The target, a glutaredoxin domain-containing protein from Saccharomycetaceae: MVSQETINHVKDLINEKDVFVASKSYCPYSKAALNTLFTELNVPTSKALVLQVNQLPEGSDIQDALLELTGQRTVPNIYIKGKHIGGNDDLQILKQSGKLEKLLEGILE

The starting antibody Fv: VH: EVQLVESGGGLVQPGGSLRLSCAASEFTSDDYVMSWVRQAPGKGLEWVSVIEDPRSTYYADSVKGRFTISRDSSKNTLYLQMNSLRAEDTAVYYCARHRENFALDYWGQGTLVTVSS VL: DIQMTQPPSPLFASVGDRVTITCRASQSIGKKLAWYQQKPGKAPKLLIYKTIILQSGVPSRFSGSGSETEFTLTISSLQPDDFATYYCQQHRGIIPTFGQGTKVEIK

A model of the two together, with the target as the first chain:
Amino acid sequence: MVSQETINHVKDLINEKDVFVASKSYCPYSKAALNTLFTELNVPTSKALVLQVNQLPEGSDIQDALLELTGQRTVPNIYIKGKHIGGNDDLQILKQSGKLEKLLEGILE
Amino acid sequence: EVQLVESGGGLVQPGGSLRLSCAASEFTSDDYVMSWVRQAPGKGLEWVSVIEDPRSTYYADSVKGRFTISRDSSKNTLYLQMNSLRAEDTAVYYCARHRENFALDYWGQGTLVTVSS
Amino acid sequence: DIQMTQPPSPLFASVGDRVTITCRASQSIGKKLAWYQQKPGKAPKLLIYKTIILQSGVPSRFSGSGSETEFTLTISSLQPDDFATYYCQQHRGIIPTFGQGTKVEIK
Repeated sequence: MVSQETINHVKDLINEKDVFVASKSYCPYSKAALNTLFTELNVPTSKALVLQVNQLPEGSDIQDALLELTGQRTVPNIYIKGKHIGGNDDLQILKQSGKLEKLLEGILE
Repeated sequence: EVQLVESGGGLVQPGGSLRLSCAASEFTSDDYVMSWVRQAPGKGLEWVSVIEDPRSTYYADSVKGRFTISRDSSKNTLYLQMNSLRAEDTAVYYCARHRENFALDYWGQGTLVTVSS
Repeated sequence: DIQMTQPPSPLFASVGDRVTITCRASQSIGKKLAWYQQKPGKAPKLLIYKTIILQSGVPSRFSGSGSETEFTLTISSLQPDDFATYYCQQHRGIIPTFGQGTKVEIK
């Protein structure tokens, strides 16, 4: 089982920047979400923390902690301003409705 | 277009073994969560097995210890090794690709396994 | 495991009818519910995921609703192509579970 120490660490990571994405570098859904945030909408990389969990020794532990916190182990796993957005499907729904840009107000300089 | 093609089904006696294959095209199957789902004649859909990462595999209780899901990256192919087959394993077996949210967005046409003496 | 329950089959309907199929989960799954259509001799086809999102290419007469434990697939005006069996599936976790299916048959 994932430790409380790991859960607390992941909570800190989620809140370190305005945008948090747990990602896997090969995952097409992760790539689509990152493209939407950083290429299409131009979220500054300085305001985001992107973890490529397939490239981290603790990556599986991070996913276990995210599962405990959110009920979602899968990538992409997205937070904006400390709010859990979900995965790429959730992000695209917010974008299509116009709500994503509203949520990103103050982040997009 | 994404395609999944199952093969390897057939008639086998109880206690026998079969290996099913699922060839993927137009995507790299290793990048996706993949499942086997079966359907007994006239019955509903029953999940059998899923492979998340190269080493993360899960099985329905009814097949645990008898079936093994695996993949061969060089052939872009998913496998289901079925041992100690029983009459209740008789079904059409589908392979399916998961979306990021675990809904199954692409399915093969299925391959029939019949376990009968 | 999360058990999914659908009403007994068959459900009889005529072309043009509004058809409603229900699905109940044994515990809350939020909105993580998918619907599949299956015709005889064919593989299932994903219609809806996340309760309300239509898969690409699915006609707009299909819609979904519900949350937590109670879910509904609606066909606003049944077409001849819609006579089929419909399965719900929870997709909260990596292990899917399916309802037993509801067959829509011609009245």

Residues are numbered sequentially along each chain, without an antibody numbering scheme. Every structure and binding outcome here was computed rather than measured.

The site had a positive side, formed by target K24 and R73, and a negative side, formed by D89 and D90. The starting antibody met both with salt bridges: heavy D53 to K24, heavy E52 to R73, heavy R99 to D89 and light K50 to D90. Heavy D31 and Y32 lay against a ring-rich patch of target Y26, P28 and Y29, while heavy F102 rested on T74. Heavy E100 hydrogen-bonded to the backbone of target N88 and D89, and heavy N101 also bonded to D89.

Each design was compared with the best one so far, called the parent sequence.

## Design 1: Two aromatic swaps

Heavy Y32H and light Y49F left computed binding about level. Heavy H32 covered target P28 and Y29 as the tyrosine had, and light F49 still leaned on D89. Both positions kept a flat ring, so the lost hydroxyls probably contributed little. The parent sequence stayed.

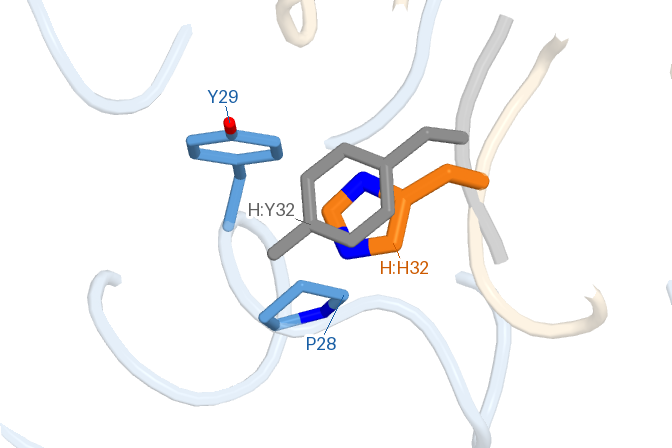
Heavy Y32H beside target P28 and Y29, with the old side chain gray, the new one orange and the target blue. Throughout, dashed lines are the polar contacts of just the one model drawn; the text goes by what most predictions agree on, which may be fewer bonds.

## Design 2: Three charged positions

Heavy E52F/R99L with light K50E was predicted to weaken binding sharply, and no reliable complex emerged. The original residues had formed salt bridges to target R73, D89 and D90, respectively. Two became hydrophobic and the third reversed its charge, plausibly repelling D90, though the individual costs could not be separated.

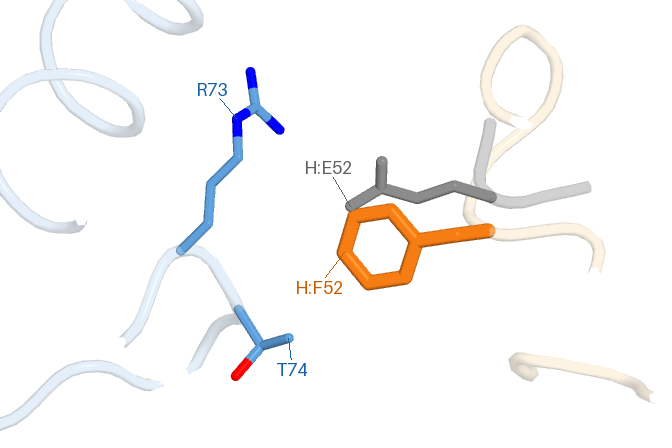
Heavy E52F with target R73 and T74.

## Design 3: An acid in each heavy loop

With heavy D31I/D53N/E100Y, computed binding fell steeply and the antibody's placement became uncertain. Heavy D31 had touched target Y26, and D53 had paired with K24, a charge asparagine cannot match. Heavy E100 had fitted against target Y29, G87 and N88, where tyrosine may be too bulky to preserve the backbone hydrogen bonds.

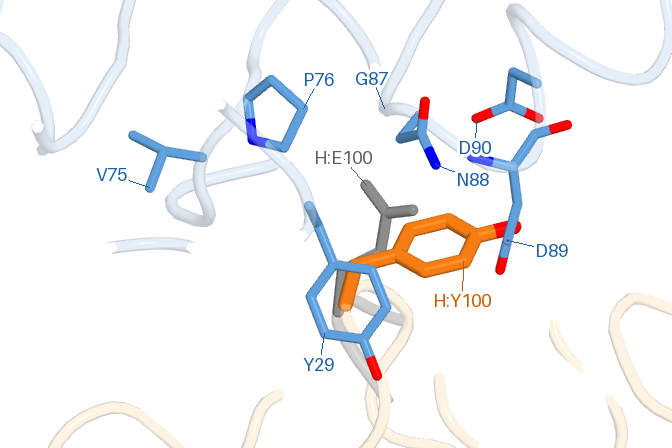
Heavy E100Y overlaid on the parent's pose, among target Y29, G87, N88 and D89.

## Design 4: Two tyrosines and a valine

Combining heavy D31Y/D53V and light K50Y sent computed binding far down. The model gave no dependable pose, so the new contacts were unknown. Neutralizing heavy 53 and light 50 ruled out their salt bridges to target K24 and D90, which could have masked anything the new ring at heavy 31 offered.

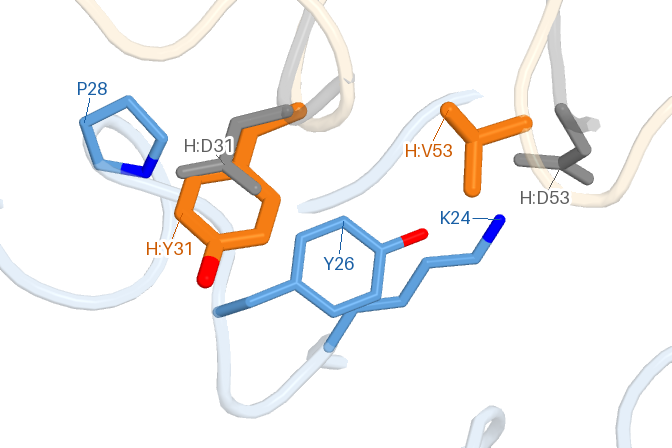
Heavy D31Y/D53V overlaid on the parent's pose, near target K24, Y26 and P28.

## Design 5: A longer acid and two aliphatics

Heavy D53E/R97I plus light Y49L was predicted to weaken binding, again without a trustworthy pose. Glutamate kept the charge that had paired with target K24 but extended its reach. Heavy R97 had only grazed target Y29, and light Y49 had rested on D89. Altered salt-bridge geometry or lost support for the loops could have been responsible.

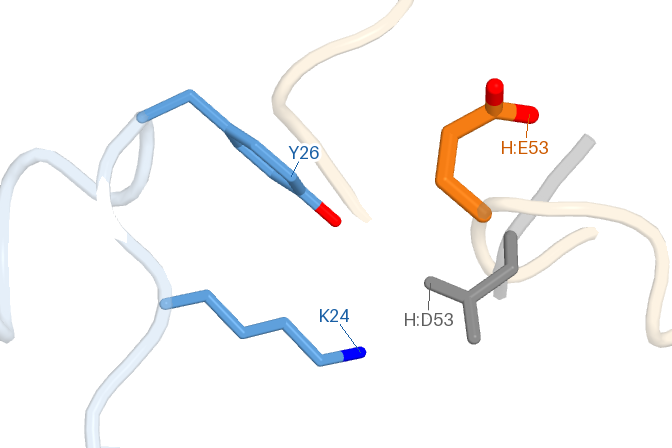
Heavy D53E overlaid on the parent's pose, near target K24 and Y26.

## Design 6: Glycine and lysine

For heavy D31G/E100K, computed binding dropped heavily, and the complex could not be placed with confidence. Glycine removed the side chain next to target Y26. Lysine might have seemed attractive near target D89, but it cannot accept hydrogen bonds from backbone NH groups, as heavy E100 probably did at the start of that helix.

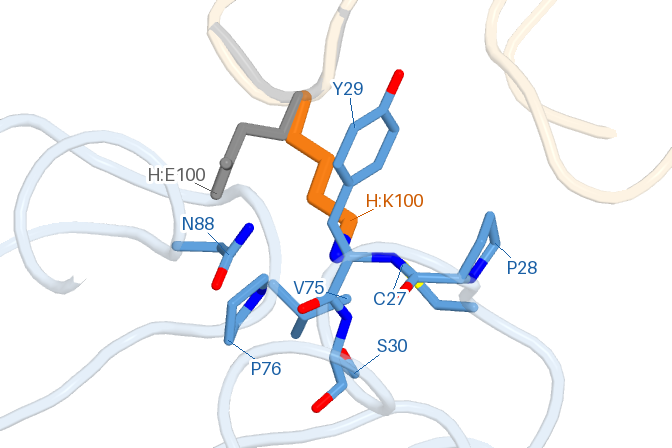
Heavy E100K overlaid on the parent's pose, near target Y29, V75, P76 and N88.

## Design 7: Phenylalanine and asparagine

Heavy D31F/R99N was predicted to strengthen binding greatly and became the parent sequence. Heavy F31 still packed against target Y26 and added a backbone-to-backbone hydrogen bond with it. Nearby, heavy P54 reached Y26, while heavy D30 gained contact with target P28 and a salt bridge to target K31.

Heavy N99 gave up the salt bridge to D89 and merely brushed Y29, so that charge pair was dispensable here. A closer fit around Y26 may explain the gain, although neither substitution was tested alone.

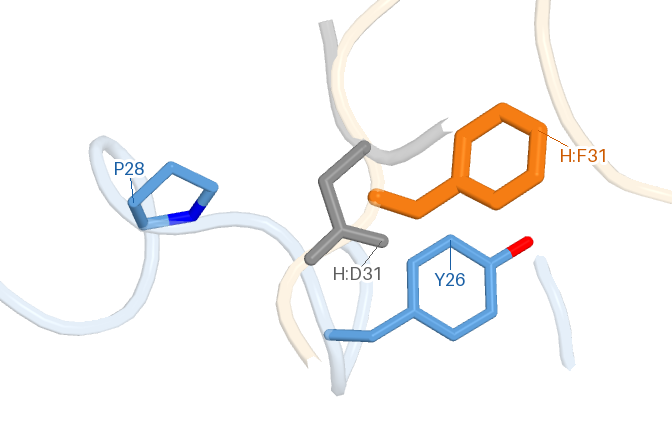
Heavy D31F against target Y26 and P28.

## Design 8: Tryptophan, leucine and lysine

Computed binding went up with heavy V33W/F102L and light R92K, and all three were carried forward. Heavy V33 had made no lasting contact, whereas the much larger tryptophan reached target R73 and T74. Heavy L102 kept the contact with T74, and light K92 left L67 to skim G71.

Target R73 also gained a hydrogen bond from heavy Y58 and packing from light I94. Enclosing this arginine apparently outweighed the loss of heavy D30's new contacts and F31's backbone bond.

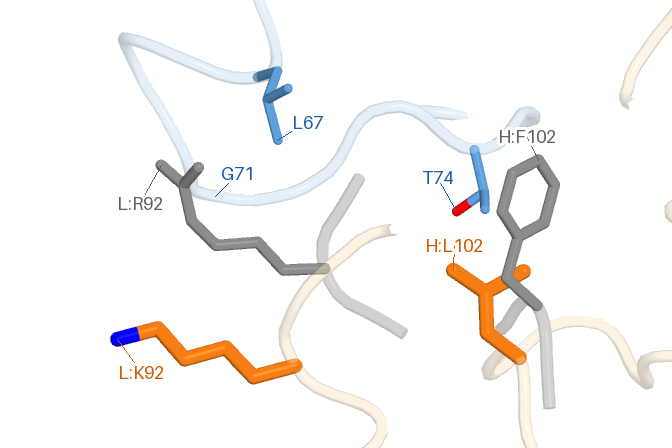
Light R92K and heavy F102L near target L67, G71 and T74.

## Design 9: Serine, arginine and tyrosine

Heavy D30S/L102R with light I94Y was predicted to weaken binding severely. Heavy S30 lost a marginal contact with target Y26, and heavy R102 and light Y94 scarcely reached T74 and R73, where their predecessors had packed. Heavy W33 also left T74, and heavy E52 lost its bonds to Q63 and R73. A new positive charge and a bulkier ring may have unsettled this cluster.

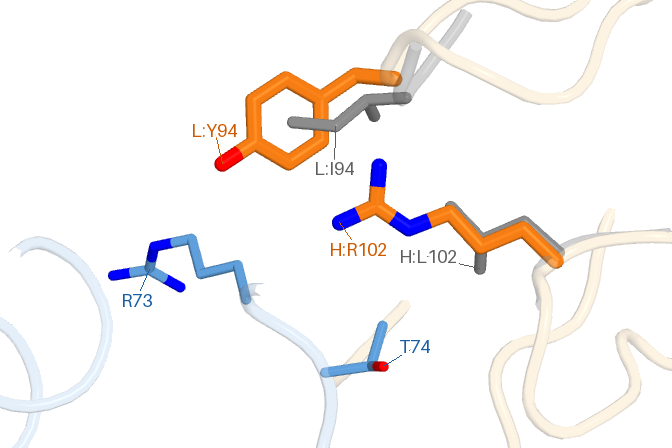
Light I94Y and heavy L102R near target R73 and T74, with the parent overlaid on the new pose.

## Design 10: Two light-chain positions

Light K32F/P96S brought a large fall in computed binding. Light 32 barely met target G71 either way, and light 96 had no stable contact before or after. Heavy Y58 did lose its hydrogen bond to R73, but the contacts hardly explained so large an effect. The proline may have been holding its loop in shape.

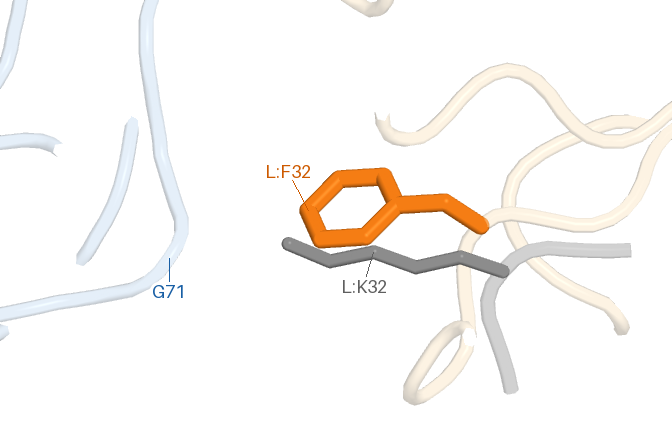
Light K32F near target G71.

## Design 11: More negative charge in CDR-H2

After heavy R55G/S56D/Y58E, computed binding was much lower. Heavy 55 stayed out of contact, while S56 and Y58 had both hydrogen-bonded to target R73, and neither new acid took over. Heavy E52 lost R73 and Q63, and W33 lost T74. Extra negative charge seemed a poor replacement for well-placed neutral partners, though glycine may also have loosened the loop.

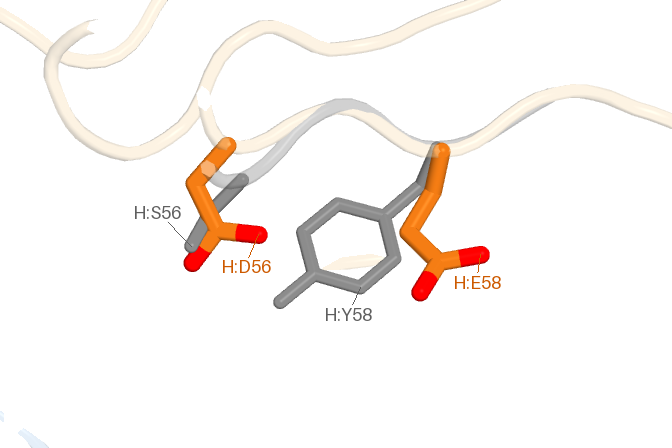
Heavy S56D/Y58E, with the parent overlaid on the new pose and no target residue close enough to draw.

## Design 12: Rearranging the glutamates

Heavy E52Q/Y58E/E100Y was predicted to weaken binding drastically. The antibody moved to a different pose, with heavy Y100 against target L13, L51, L56 and E58. Gone were heavy E52's links to K24, R73 and Q63, heavy Y58's bond to R73, and heavy E100's backbone bonds. Removing these anchors together probably left too little to specify the original site.

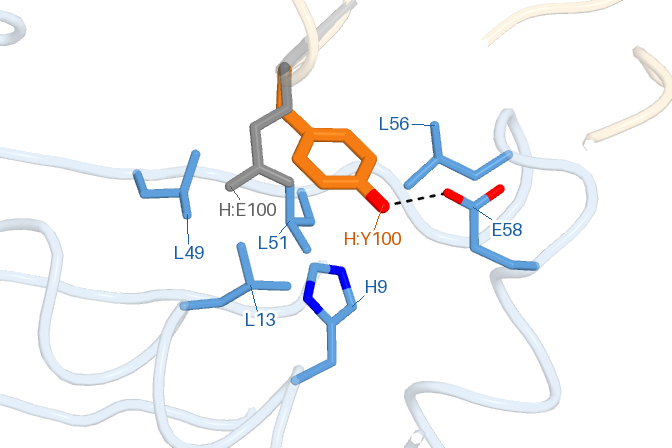
Heavy E100Y among target L13, L51, L56 and E58, with the parent overlaid on the new pose.

## Design 13: Three hydrophobic replacements

Computed binding went down steeply for heavy D53L/Y58W/N99M. Heavy L53 traded the salt bridge to target K24 for packing on Y26, and W58 lay against R73 without the tyrosine's hydrogen bond. Heavy M99, like the asparagine, only grazed Y29. Hydrophobic contact evidently did not make up for the lost polar bonds.

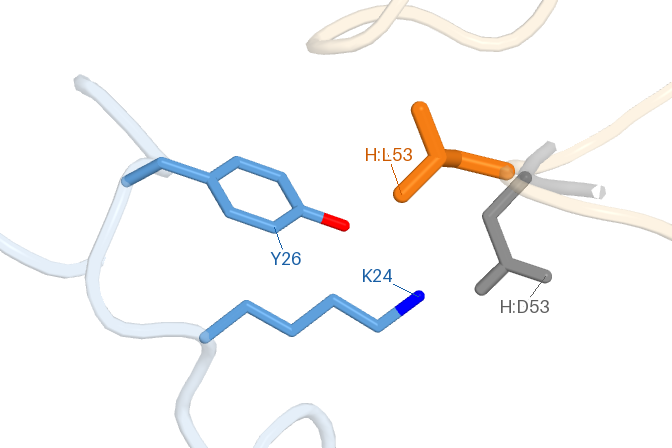
Heavy D53L beside target K24 and Y26.

## Design 14: Small polar side chains

Heavy P54S/S56N together with light K31N was predicted to strengthen binding, making this the new parent sequence. Heavy S56 had bonded to target R73 alone, while asparagine's longer amide reached both R73 and S60. That added bond was the clearest candidate for the gain. Heavy 54 and light 31 made no persistent contact before or after, though indirect effects remained possible.

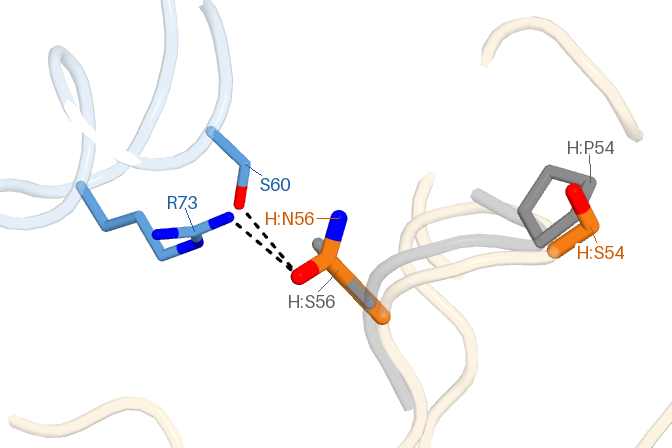
Heavy S56N/P54S near target S60 and R73.

## Design 15: Two asparagines to serine

With heavy N56S/N101S, computed binding fell a long way. Heavy S56 now held neither target S60 nor R73, and heavy E52 lost its bond to Q63. Heavy S101 still bonded to D89, which pointed toward position 56 as the larger cost without isolating it.

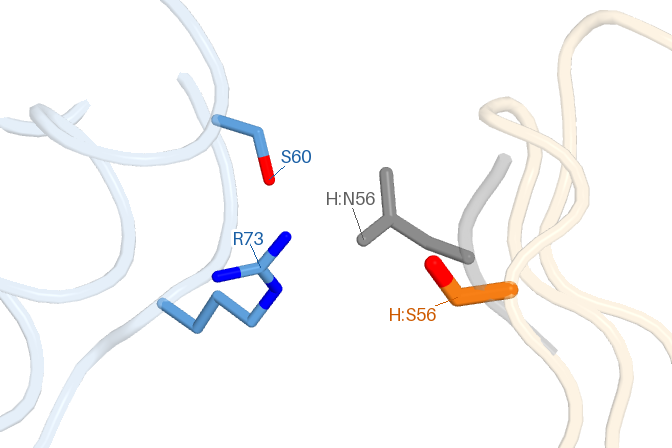
Heavy N56S with target S60 and R73.

## Design 16: Aspartate and two serines

Heavy F31D/N99S/N101S was predicted to weaken binding. Heavy D31 touched target Y26 and P28, as phenylalanine had, but a small charged group probably suited those rings less well. Heavy 99 stayed marginal at Y29, and S101 this time failed to hydrogen-bond to D89, another possible cost.

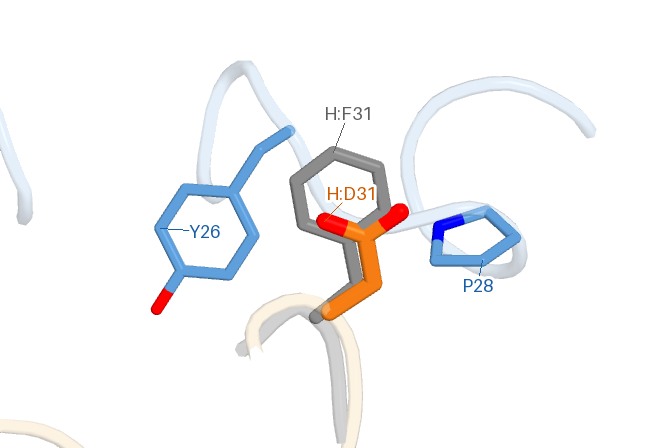
Heavy F31D beside target Y26 and P28.

## What this target wants from a binder

Design 14 was the best overall, with a confidently modelled interface and far stronger predicted binding than the start. It carried heavy D31F/V33W/P54S/S56N/R99N/F102L and light K31N/R92K.

Its sequence: VH: EVQLVESGGGLVQPGGSLRLSCAASEFTSDFYWMSWVRQAPGKGLEWVSVIEDSRNTYYADSVKGRFTISRDSSKNTLYLQMNSLRAEDTAVYYCARHNENLALDYWGQGTLVTVSS VL: DIQMTQPPSPLFASVGDRVTITCRASQSIGNKLAWYQQKPGKAPKLLIYKTIILQSGVPSRFSGSGSETEFTLTISSLQPDDFATYYCQQHKGIIPTFGQGTKVEIK

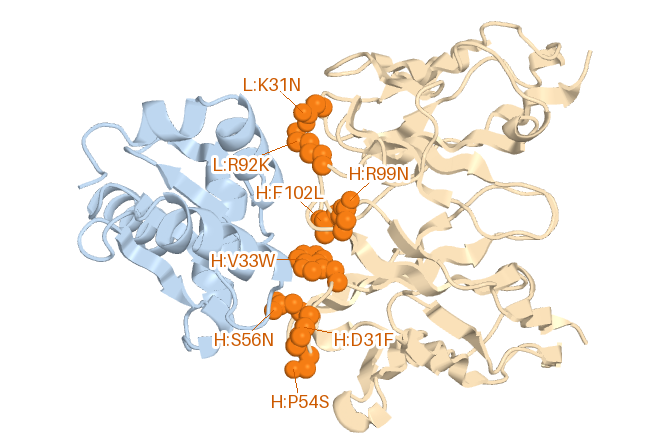
The final complex, with the target pale blue, the binder pale orange and side chains that differ from the start shown as orange spheres.

Substitutions always came in groups, so single-position preferences remain inferences. The predictions favored acids at heavy 52 and 53, facing target K24 and R73, with heavy N56 and Y58 as neutral hydrogen-bond partners for R73. They favored hydrophobic packing around R73 and T74 from heavy W33, heavy L102 and light I94, and rings at heavy 31 and 32 against Y26, P28 and Y29. On the acidic side, the preferred set was heavy E100 on the N88 and D89 backbone, heavy N101 on D89, and light K50 bridging D89 and D90.

The predictions disfavored designs that traded these polar anchors for hydrophobic bulk, or that added charges at heavy 56, 58 or 102. Above all, they argued against matching charges by proximity alone: heavy R99's salt bridge was expendable, yet every design that replaced heavy E100 lost predicted binding, even though that glutamate sat beside a target aspartate.